A tyrosine stands on a helix of our target, a HEPN domain-containing protein from Aquificota, with lysines and acidic residues around it. Facing it is a nanobody, numbered sequentially along its chain.

The target: MSKGFLKTAEQLYELGKKSRGEKSEFAFRSAISRAYYGVLWYIRDFYKLRESEDLHKIVLKQIDKKHGLLVKKLFLELKYARVDADYKKKNLKDIKLIDKNTAGYYIKLANALIKYIERGL

The starting nanobody: EVQLVESGGGLVQPGGSLRLSCAASGFDFDEYLMSWVRQAPGKGLEWVSYISPLSILINYADSVKGRFTISRDNSKNTLYLQMNSLRAEDTASYYCARDSDDDGGLDVWGQGTLVTVSS

Predicted structure:
């Protein structure tokens, strides 16, 4: 359920703000990941799409078919933020940390995307 | 066919600058996170930088931060790396690479362009 993911993303964001160091950064990364999946599952449910191993591509194809280019590109930004958060190792010495402002931005983007989908933009 | 072709490498003195380009074809370039990766002679691969489709998410390895700038022009299907204040340790083959959709790996690579920083 997309509402559960989005609520979890917000809870992890608040945890990140209350935490320090590695725990804070992990919470912010997790918030972005949950925000992405919240949108992904919302779009699946909204269009009653079939579940498959490649849901990410099916959802992207549906957005491409039903919505404008800006909505598609914003979805792609959130998707790659999730890939960054889940898979790209960020050594604190080597790469910019995912901080409060970054996580906050992507949570806002996730909520905006849902509204854009609902409005047919 | 899916292709990435790097250009702009060459011989440069320490402290000099170079701009690398990567021309993409055969896929929707503006849908992909793109990376620069380098390999010094006889060494392993080292990630350098990446940039998301709208240039919102940009990151650099600490070794190049402040000296290198990644950018893209989606209207020209081209990825760039501006390299300033070059050092001998920046000598490497530089590869343009496309991020995969799901797992954070790099699934398409160019053939590379050689950058040599030497007196």
């Amino acid at each position: 359920m997309s509402k559960g993911f989005l609520k979890t993303a917000e809870q992890l964001y608040e945890l990140g703000k209350k935490s320090r160091g590695e725990k804070s950064e992990f919470a912010f990364r997790s918030a972005i990941s949950r925000a992405y999946y919240g949108v992904l599952w919302y779009i699946r449910d909204f269009y009653k799409l079939r579940e498959s191993e490649d849901l990410h591509k099916i959802v992207l194809k549906q957005i491409d078919k039903k919505h404008g280019l800006l909505v598609k590109k914003l979805f792609l930004e959130l998707k790659y933020a999730r890939v960054d958060a889940d898979y790209k190792k960020k050594n604190l010495k080597d790469i910019k940390l995912i901080d409060k402002n970054t996580a906050g931005y992507y949570i806002k983007l996730a909520n905006a995307l849902i509204k854009y989908i609902e409005r047919g933009l | 066919e899916v292709q990435l072709v790097e250009s702009g490498g060459g011989l440069v003195q320490p402290g000099g600058s170079l701009r690398l380009s990567c021309a993409a074809s055969g896929f929707d370039f503006d849908e992909y996170l793109m990376s620069w990766v380098r390999q010094a002679p006889g060494k392993g691969l080292e990630w350098v930088s990446y940039i998301s489709p709208l240039s919102i998410l940009i990151n650099y390895a600490d070794s190049v931060k402040g000296r290198f700038t990644i950018s893209r022009d989606n209207s020209k299907n081209t990825l760039y790396l501006q390299m300033n204040s070059l050092r001998a340790e920046d000598t490497a083959s530089y590869y343009c690479a496309r991020d995969s959709d799901d797992d954070g790996g790099l699934d398409v690579w160019g053939q590379g362009t050689l950058v040599t920083v030497s007196s």

Every structure here is a computer prediction, and every effect is calculated from the modelled interface rather than measured. That tyrosine is the target's Tyr80, and all three of the nanobody's CDR loops reach it. We compare each variant with the working design, the best so far.

## Variant 1

We begin with Glu31Val, Leu33Ala and Ser100Thr. In CDR1, Glu31 forms a salt bridge with the target's Lys72 and touches Leu76, while Leu33 rests against Tyr80. Ser100 only grazes that ring.

Together, these substitutions are predicted to favor binding, giving us a new working design. Val31 contacts the target's Lys72, Lys73 and Leu76, and Ala33 still reaches Tyr80. The pose shifts, so smaller side chains may let the nanobody settle differently, though no single substitution can take the credit.

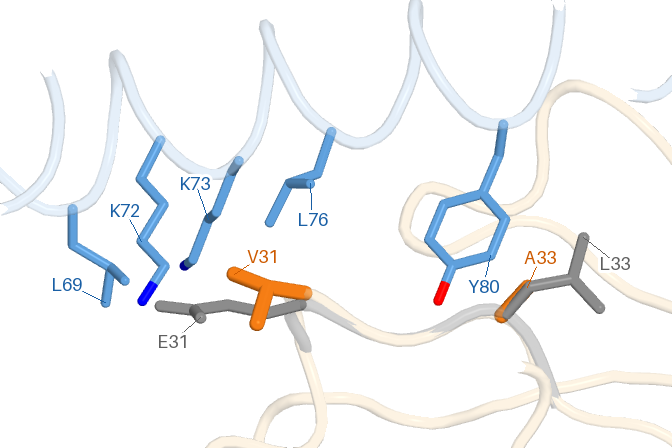
Glu31Val and Leu33Ala near the target's Lys72, Lys73, Leu76 and Tyr80, with the old binder overlaid on the new pose, old side chains gray, new ones orange and target residues blue. Dashes in these pictures mark polar contacts in a single prediction; the text follows the consensus of the predictions, so the two can differ.

## Variant 2

Next come Asp28Glu, Ile56Thr and Gly104Arg. Asp28 brushes the target's Leu69, Ile56 in CDR2 lies against Glu77, Tyr105 and Tyr106, and Gly104 has no steady partner.

Under these substitutions, predicted binding is much worse, and the nanobody cannot be placed reliably. Perhaps polar threonine suits the two aromatic rings poorly, or the target's lysines repel the arginine.

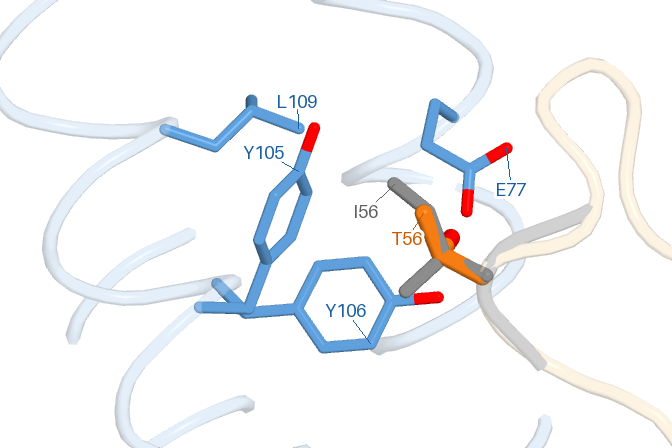
Ile56Thr, overlaid on the earlier pose, beside the target's Glu77, Tyr105 and Tyr106.

## Variant 3

Now take Tyr32Leu, Tyr50Phe and Leu57Ala. Tyr32 skims the target's Tyr80, Tyr50 contacts Lys89, and Leu57 leans on Asp84.

Predicted binding is far down against the working design, with no dependable pose. Losing a hydroxyl and much of a leucine may leave the area around the target's Asp84 poorly covered.

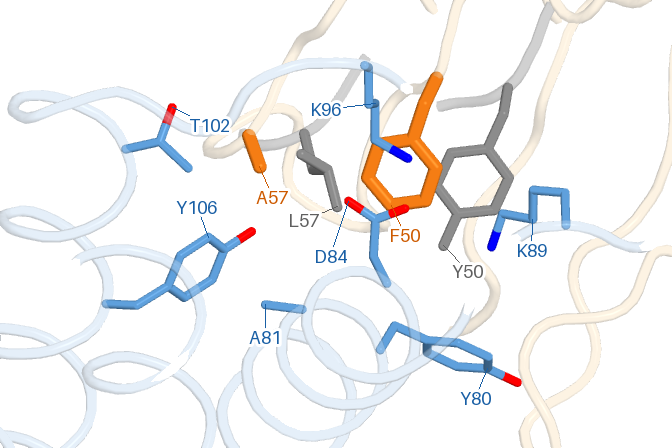
Leu57Ala and Tyr50Phe near the target's Tyr80, Asp84 and Lys89.

## Variant 4

Here we have Tyr50Arg, Asp102Tyr and Gly105Asp. Tyr50 sits against the target's Lys89, Asp102 just reaches Val83, and Gly105 makes no consistent contact.

If we apply these, binding is expected to go down. Tyr102 finds the target's Lys57, and Asp105 remains unpartnered. But Arg50 puts a positive charge beside Lys89, and the binder's Asp101 loses its salt bridge to Lys79. Either could outweigh the gain.

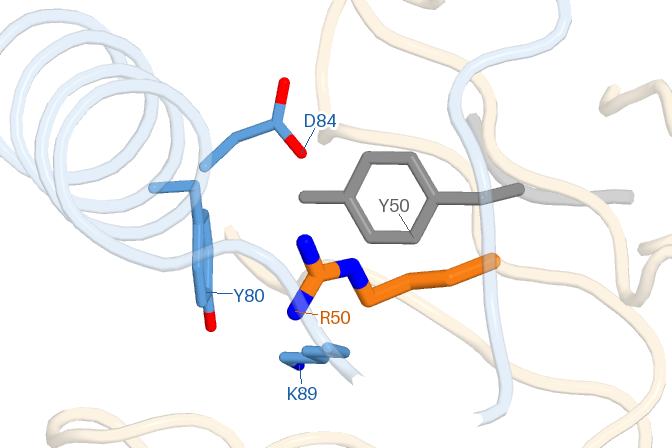
Tyr50Arg beside the target's Tyr80, Asp84 and Lys89.

## Variant 5

Ile56Phe and Leu57Lys change neighbors in CDR2. Ile56 touches the target's Glu77, Tyr105 and Tyr106, and Leu57 touches Asp84.

This binder is a much weaker predicted hit, and its position is uncertain. A phenyl ring may crowd the tyrosines, and although lysine could pair with Asp84, the target's own Lys96 is nearby.

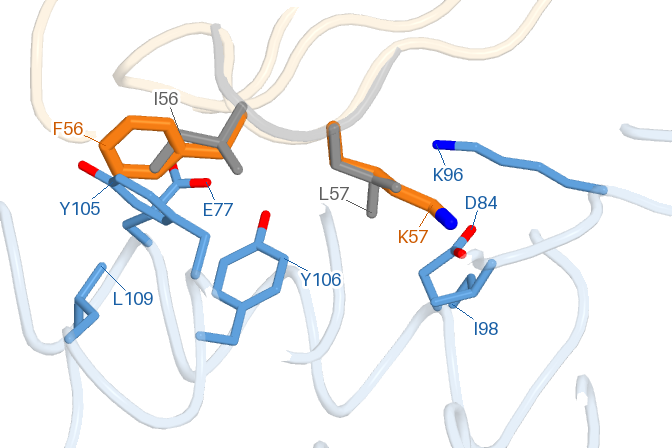
Ile56Phe and Leu57Lys, overlaid on the earlier pose, near the target's Asp84, Lys96, Tyr105 and Tyr106.

## Variant 6

Consider Ser52Thr, Asp99Thr and Gly105Ser. Ser52 hydrogen-bonds to the target's Glu77. Asp99 has a backbone hydrogen bond with Tyr80 and a salt bridge with Lys89, while Gly105 has no regular partner.

The combination is likely an improvement in the model, and we carry it forward. Both threonines keep their hydrogen bonds, the Lys89 bridge goes, and Ser105 stays unengaged. The binder's Leu57 gains the target's Ala81 and Tyr106. Threonine's branched side chain may steady the loops, but the contacts leave the cause open.

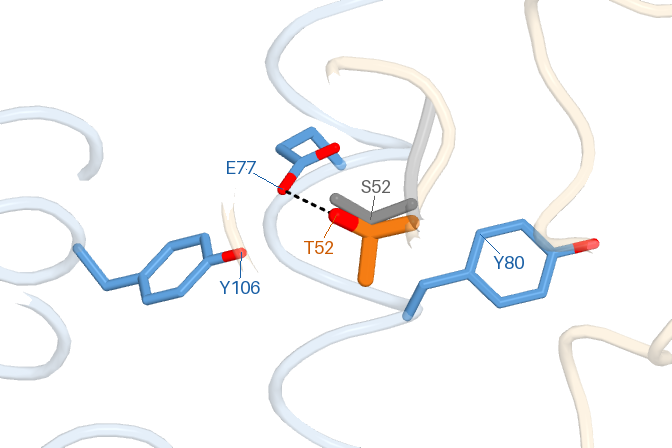
Ser52Thr with the target's Glu77, Tyr80 and Tyr106.

## Variant 7

We turn to Asp30Glu and Gly104Leu. Asp30 forms a salt bridge with the target's Lys73, and Gly104, in CDR3, now just brushes Val83.

The pair favors binding in the prediction and becomes the working design. Glu30 keeps the bridge and extends to the target's Leu69. Leu104 nestles against Tyr80, Val83 and Lys89, plausibly burying nonpolar surface that glycine left open. Two hydrogen bonds also appear, from the binder's Ala33 backbone to Tyr80 and from Tyr50 to Asp84.

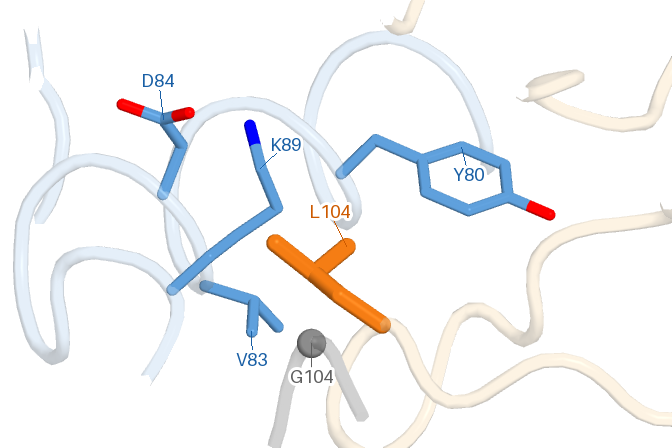
Gly104Leu among the target's Tyr80, Val83, Asp84 and Lys89.

## Variant 8

Glu30Asp, Val31Asp and Leu104Asp introduce three aspartates. Glu30 contacts the target's Leu69 and Lys73, Val31 touches those two and Leu76, and Leu104 covers Tyr80, Val83 and Lys89.

With these, modelled binding is worse. Asp30 retains its salt bridge, and Asp31 bridges to the target's Lys72 and Lys73. Yet neither reaches Leu69, and Asp104 trades its three partners for Tyr87. The added ion pairs apparently cannot repay the lost nonpolar contact.

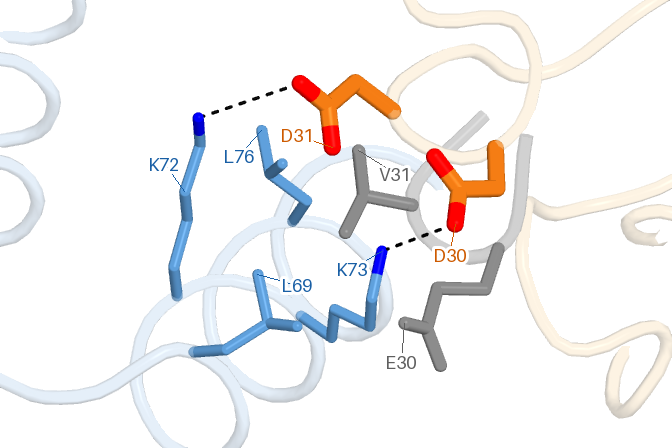
Val31Asp and Glu30Asp facing the target's Leu69, Lys72, Lys73 and Leu76.

## Variant 9

Next are Glu30Tyr, Ile56Val and Thr100Asn. Glu30 pairs with the target's Lys73 and touches Leu69, Ile56 meets Glu77, Tyr105 and Tyr106, and Thr100 grazes Tyr80.

Predicted binding falls far below the working design's. All three positions keep their neighbors, but Tyr30 cannot form the salt bridge, and the binder's Tyr50 loses its hydrogen bond to Asp84. Those losses, with valine's smaller surface, may contribute, though they hardly explain so large a drop.

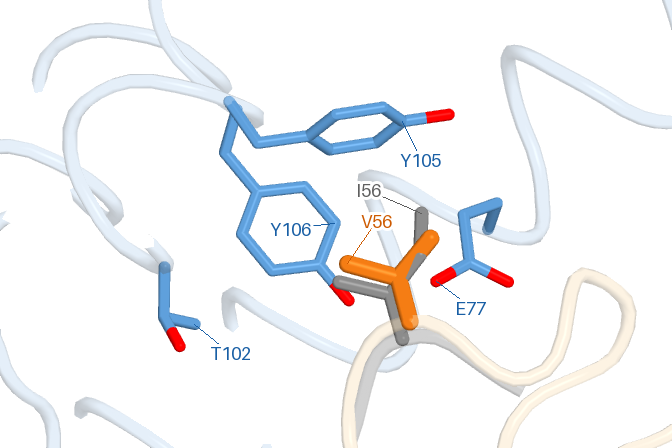
Ile56Val against the target's Glu77, Tyr105 and Tyr106.

## Variant 10

Now we try Ala33Asp, Asp101Phe and Asp103Ser. Ala33 touches the target's Tyr80 and bonds to it through the backbone. Asp101 contacts Leu76, Lys79 and Tyr80, with a salt bridge to Lys79, and Asp103 skims Val83.

Apply these, and binding is expected to drop sharply. No credible pose emerges. Pressing a charge against the target's Tyr80 while removing the partner of Lys79 is probably costly.

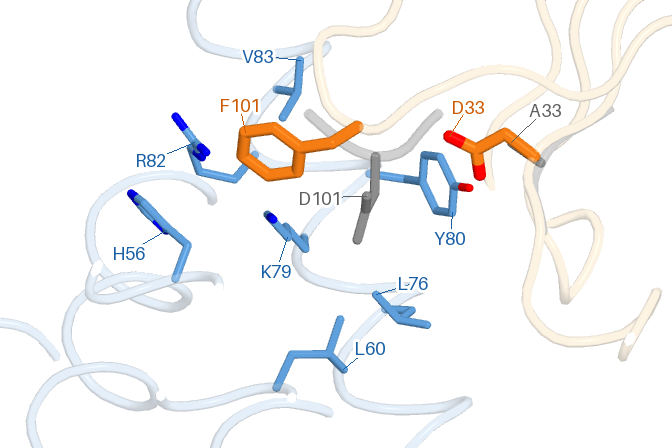
Asp101Phe and Ala33Asp, overlaid on the earlier pose, near the target's Leu76, Lys79 and Tyr80.

## Variant 11

Thr52Val, Thr100Ile and Asp103Leu all swap polar side chains for nonpolar ones. Thr52 hydrogen-bonds to the target's Glu77, while Thr100 and Asp103 lightly touch Tyr80 and Val83, respectively.

The result is a far weaker predicted hit, without a trustworthy placement. Valine has threonine's shape but lacks its hydroxyl, so the lost bond to Glu77 is a natural suspect.

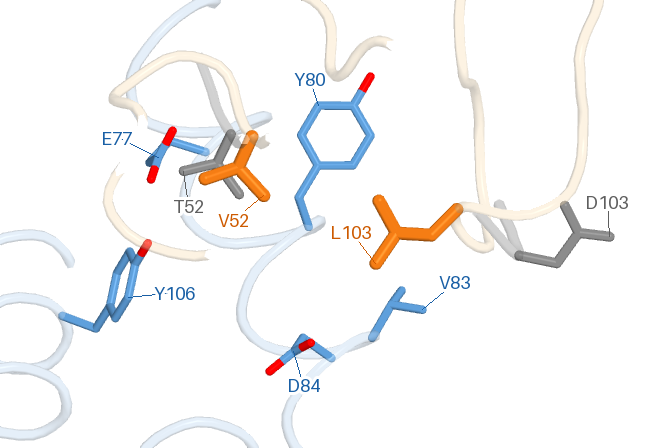
Thr52Val and Asp103Leu near the target's Glu77, Tyr80 and Val83.

## Variant 12

Within CDR1 we make Glu30Phe and Tyr32Thr. Glu30 touches the target's Leu69 and bridges to Lys73, and Tyr32 brushes Tyr80.

The prediction makes this a likely setback. Phe30 keeps Leu69 but lets go of Lys73, while Thr32 still brushes Tyr80. The binder's Asp28 gains a salt bridge to the target's Lys72, seemingly too little to compensate.

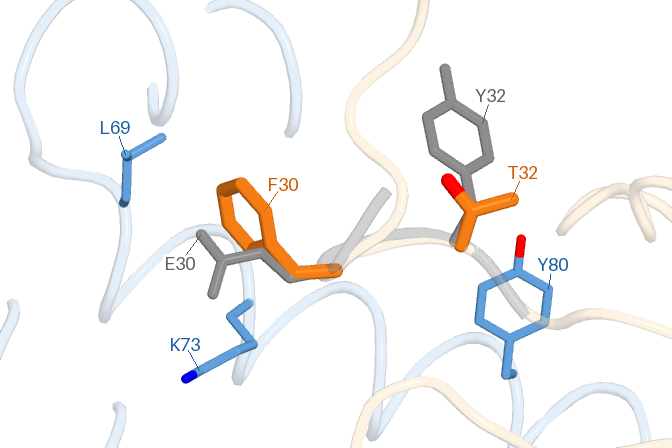
Glu30Phe and Tyr32Thr with the target's Leu69, Lys73 and Tyr80.

## Variant 13

Take Ala33His and Leu54Pro. Ala33 sits against the target's Tyr80. Leu54 contacts Lys73 and Glu77, and its backbone hydrogen-bonds to Glu77.

These substitutions strongly disfavor binding in the model, and the pose is unresolved. Proline has no backbone NH to donate, and histidine may be too bulky beside Tyr80.

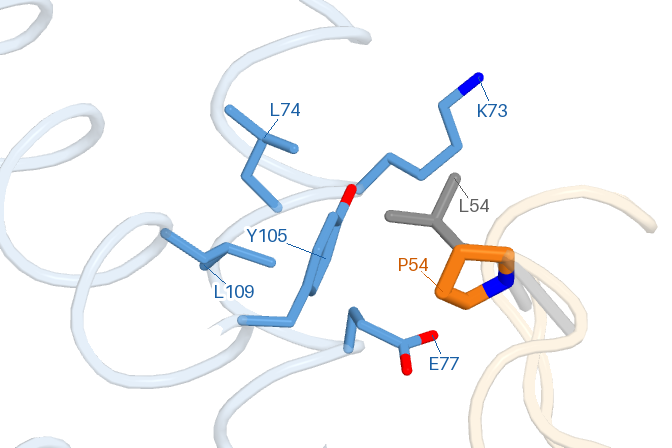
Leu54Pro, overlaid on the earlier pose, near the target's Lys73 and Glu77.

## Variant 14

Here the substitutions are Leu54Asn, Asp101Tyr and Asp103Phe. Leu54 lies along the target's Lys73 and Glu77, Asp101 pairs with Lys79, and Asp103 grazes Val83.

Under this set, computed binding is much worse, again without a reliable pose. Aromatic rings cannot replace the ion pair with Lys79, and asparagine may cover the target's helix less well than leucine.

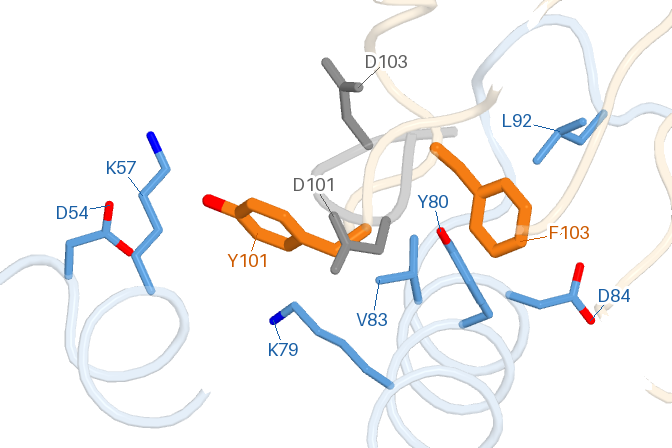
Asp101Tyr and Asp103Phe near the target's Lys79, Tyr80 and Val83.

## Variant 15

Tyr32Phe and Ala33Leu both face the target's Tyr80, which Tyr32 skims and Ala33 holds through contact and a backbone hydrogen bond.

Predicted binding is well down on the working design, by a large margin. Both new residues keep those interactions, so the contacts offer no explanation. Leucine may fit poorly here, which would agree with variant 1, but neither variant changes position 33 alone.

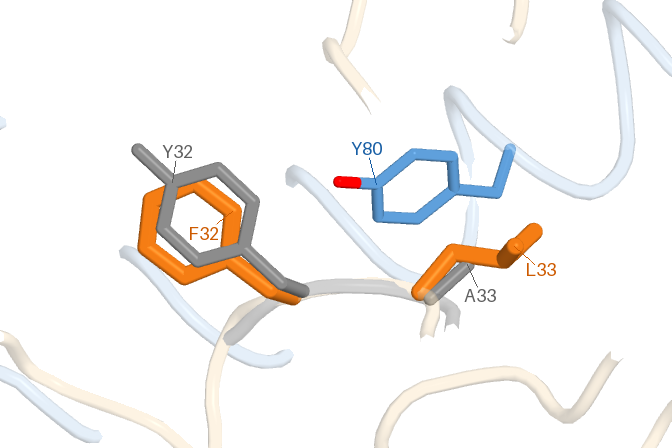
Ala33Leu and Tyr32Phe beside the target's Tyr80.

## Variant 16

Ile56Ser and Asp101Gly shorten two side chains. Ile56 contacts the target's Glu77, Tyr105 and Tyr106, while Asp101 touches Leu76 and Tyr80 and bridges to Lys79.

If we make both, binding is predicted to fall steeply. Ser56 hydrogen-bonds to the target's Tyr105 but loses its other partners, and Gly101 only brushes the surface. One new hydrogen bond probably cannot replace that packing and a salt bridge.

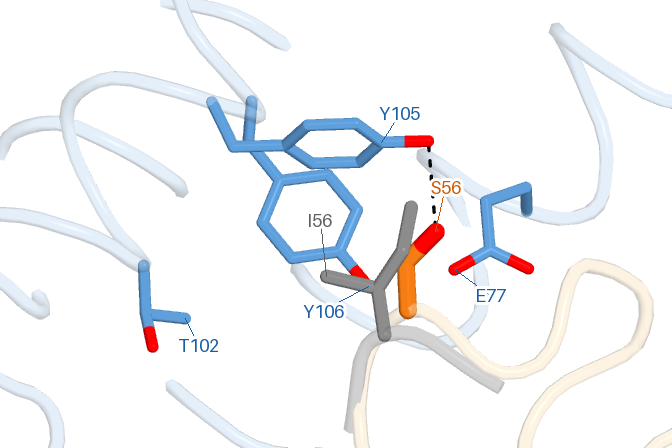
Ile56Ser near the target's Glu77, Tyr105 and Tyr106.

## What this target wants

The best design is variant 7, which carries Asp30Glu, Glu31Val, Leu33Ala, Ser52Thr, Asp99Thr, Ser100Thr, Gly104Leu and Gly105Ser. Its modelled interface is confident, and it is predicted to bind far better than the starting nanobody.

Its sequence: EVQLVESGGGLVQPGGSLRLSCAASGFDFEVYAMSWVRQAPGKGLEWVSYITPLSILINYADSVKGRFTISRDNSKNTLYLQMNSLRAEDTASYYCARTTDDDLSLDVWGQGTLVTVSS

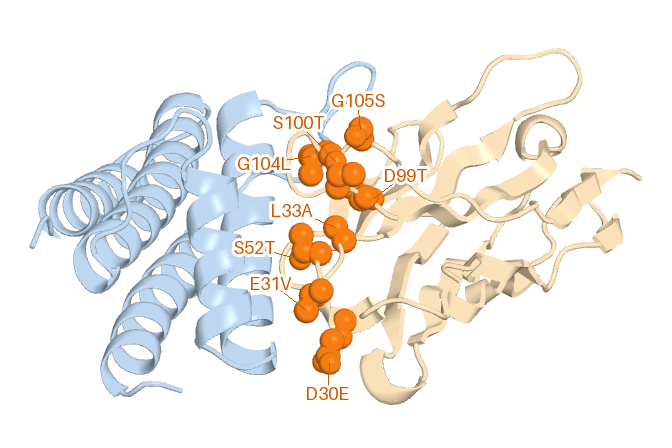
The final complex, with the target pale blue, the binder pale orange and side chains that differ from the start as orange spheres.

Since the substitutions came in groups, each preference is an inference. The predictions favor surrounding the target's Tyr80 with a small residue at binder position 33, a leucine at 104, and backbone hydrogen bonds from 33 and 99. They favor nonpolar side chains elsewhere too: Val31 against the target's Leu69 and Leu76, Leu54 along Lys73 and Glu77, Ile56 against Tyr105 and Tyr106, and Leu57 beside Asp84.

Polar groups do best with specific partners. The binder's Glu30 and Asp101 pair with the target's Lys73 and Lys79, while the hydroxyls of Thr52 and Tyr50 bond to Glu77 and Asp84.

The predictions argue against bulk or charge at binder position 33, resizing Ile56, placing positive charge near the target's Lys89, and trading the acids at binder positions 30 and 101 for aromatic rings. Nor do they favor extra salt bridges bought at the cost of nonpolar contact.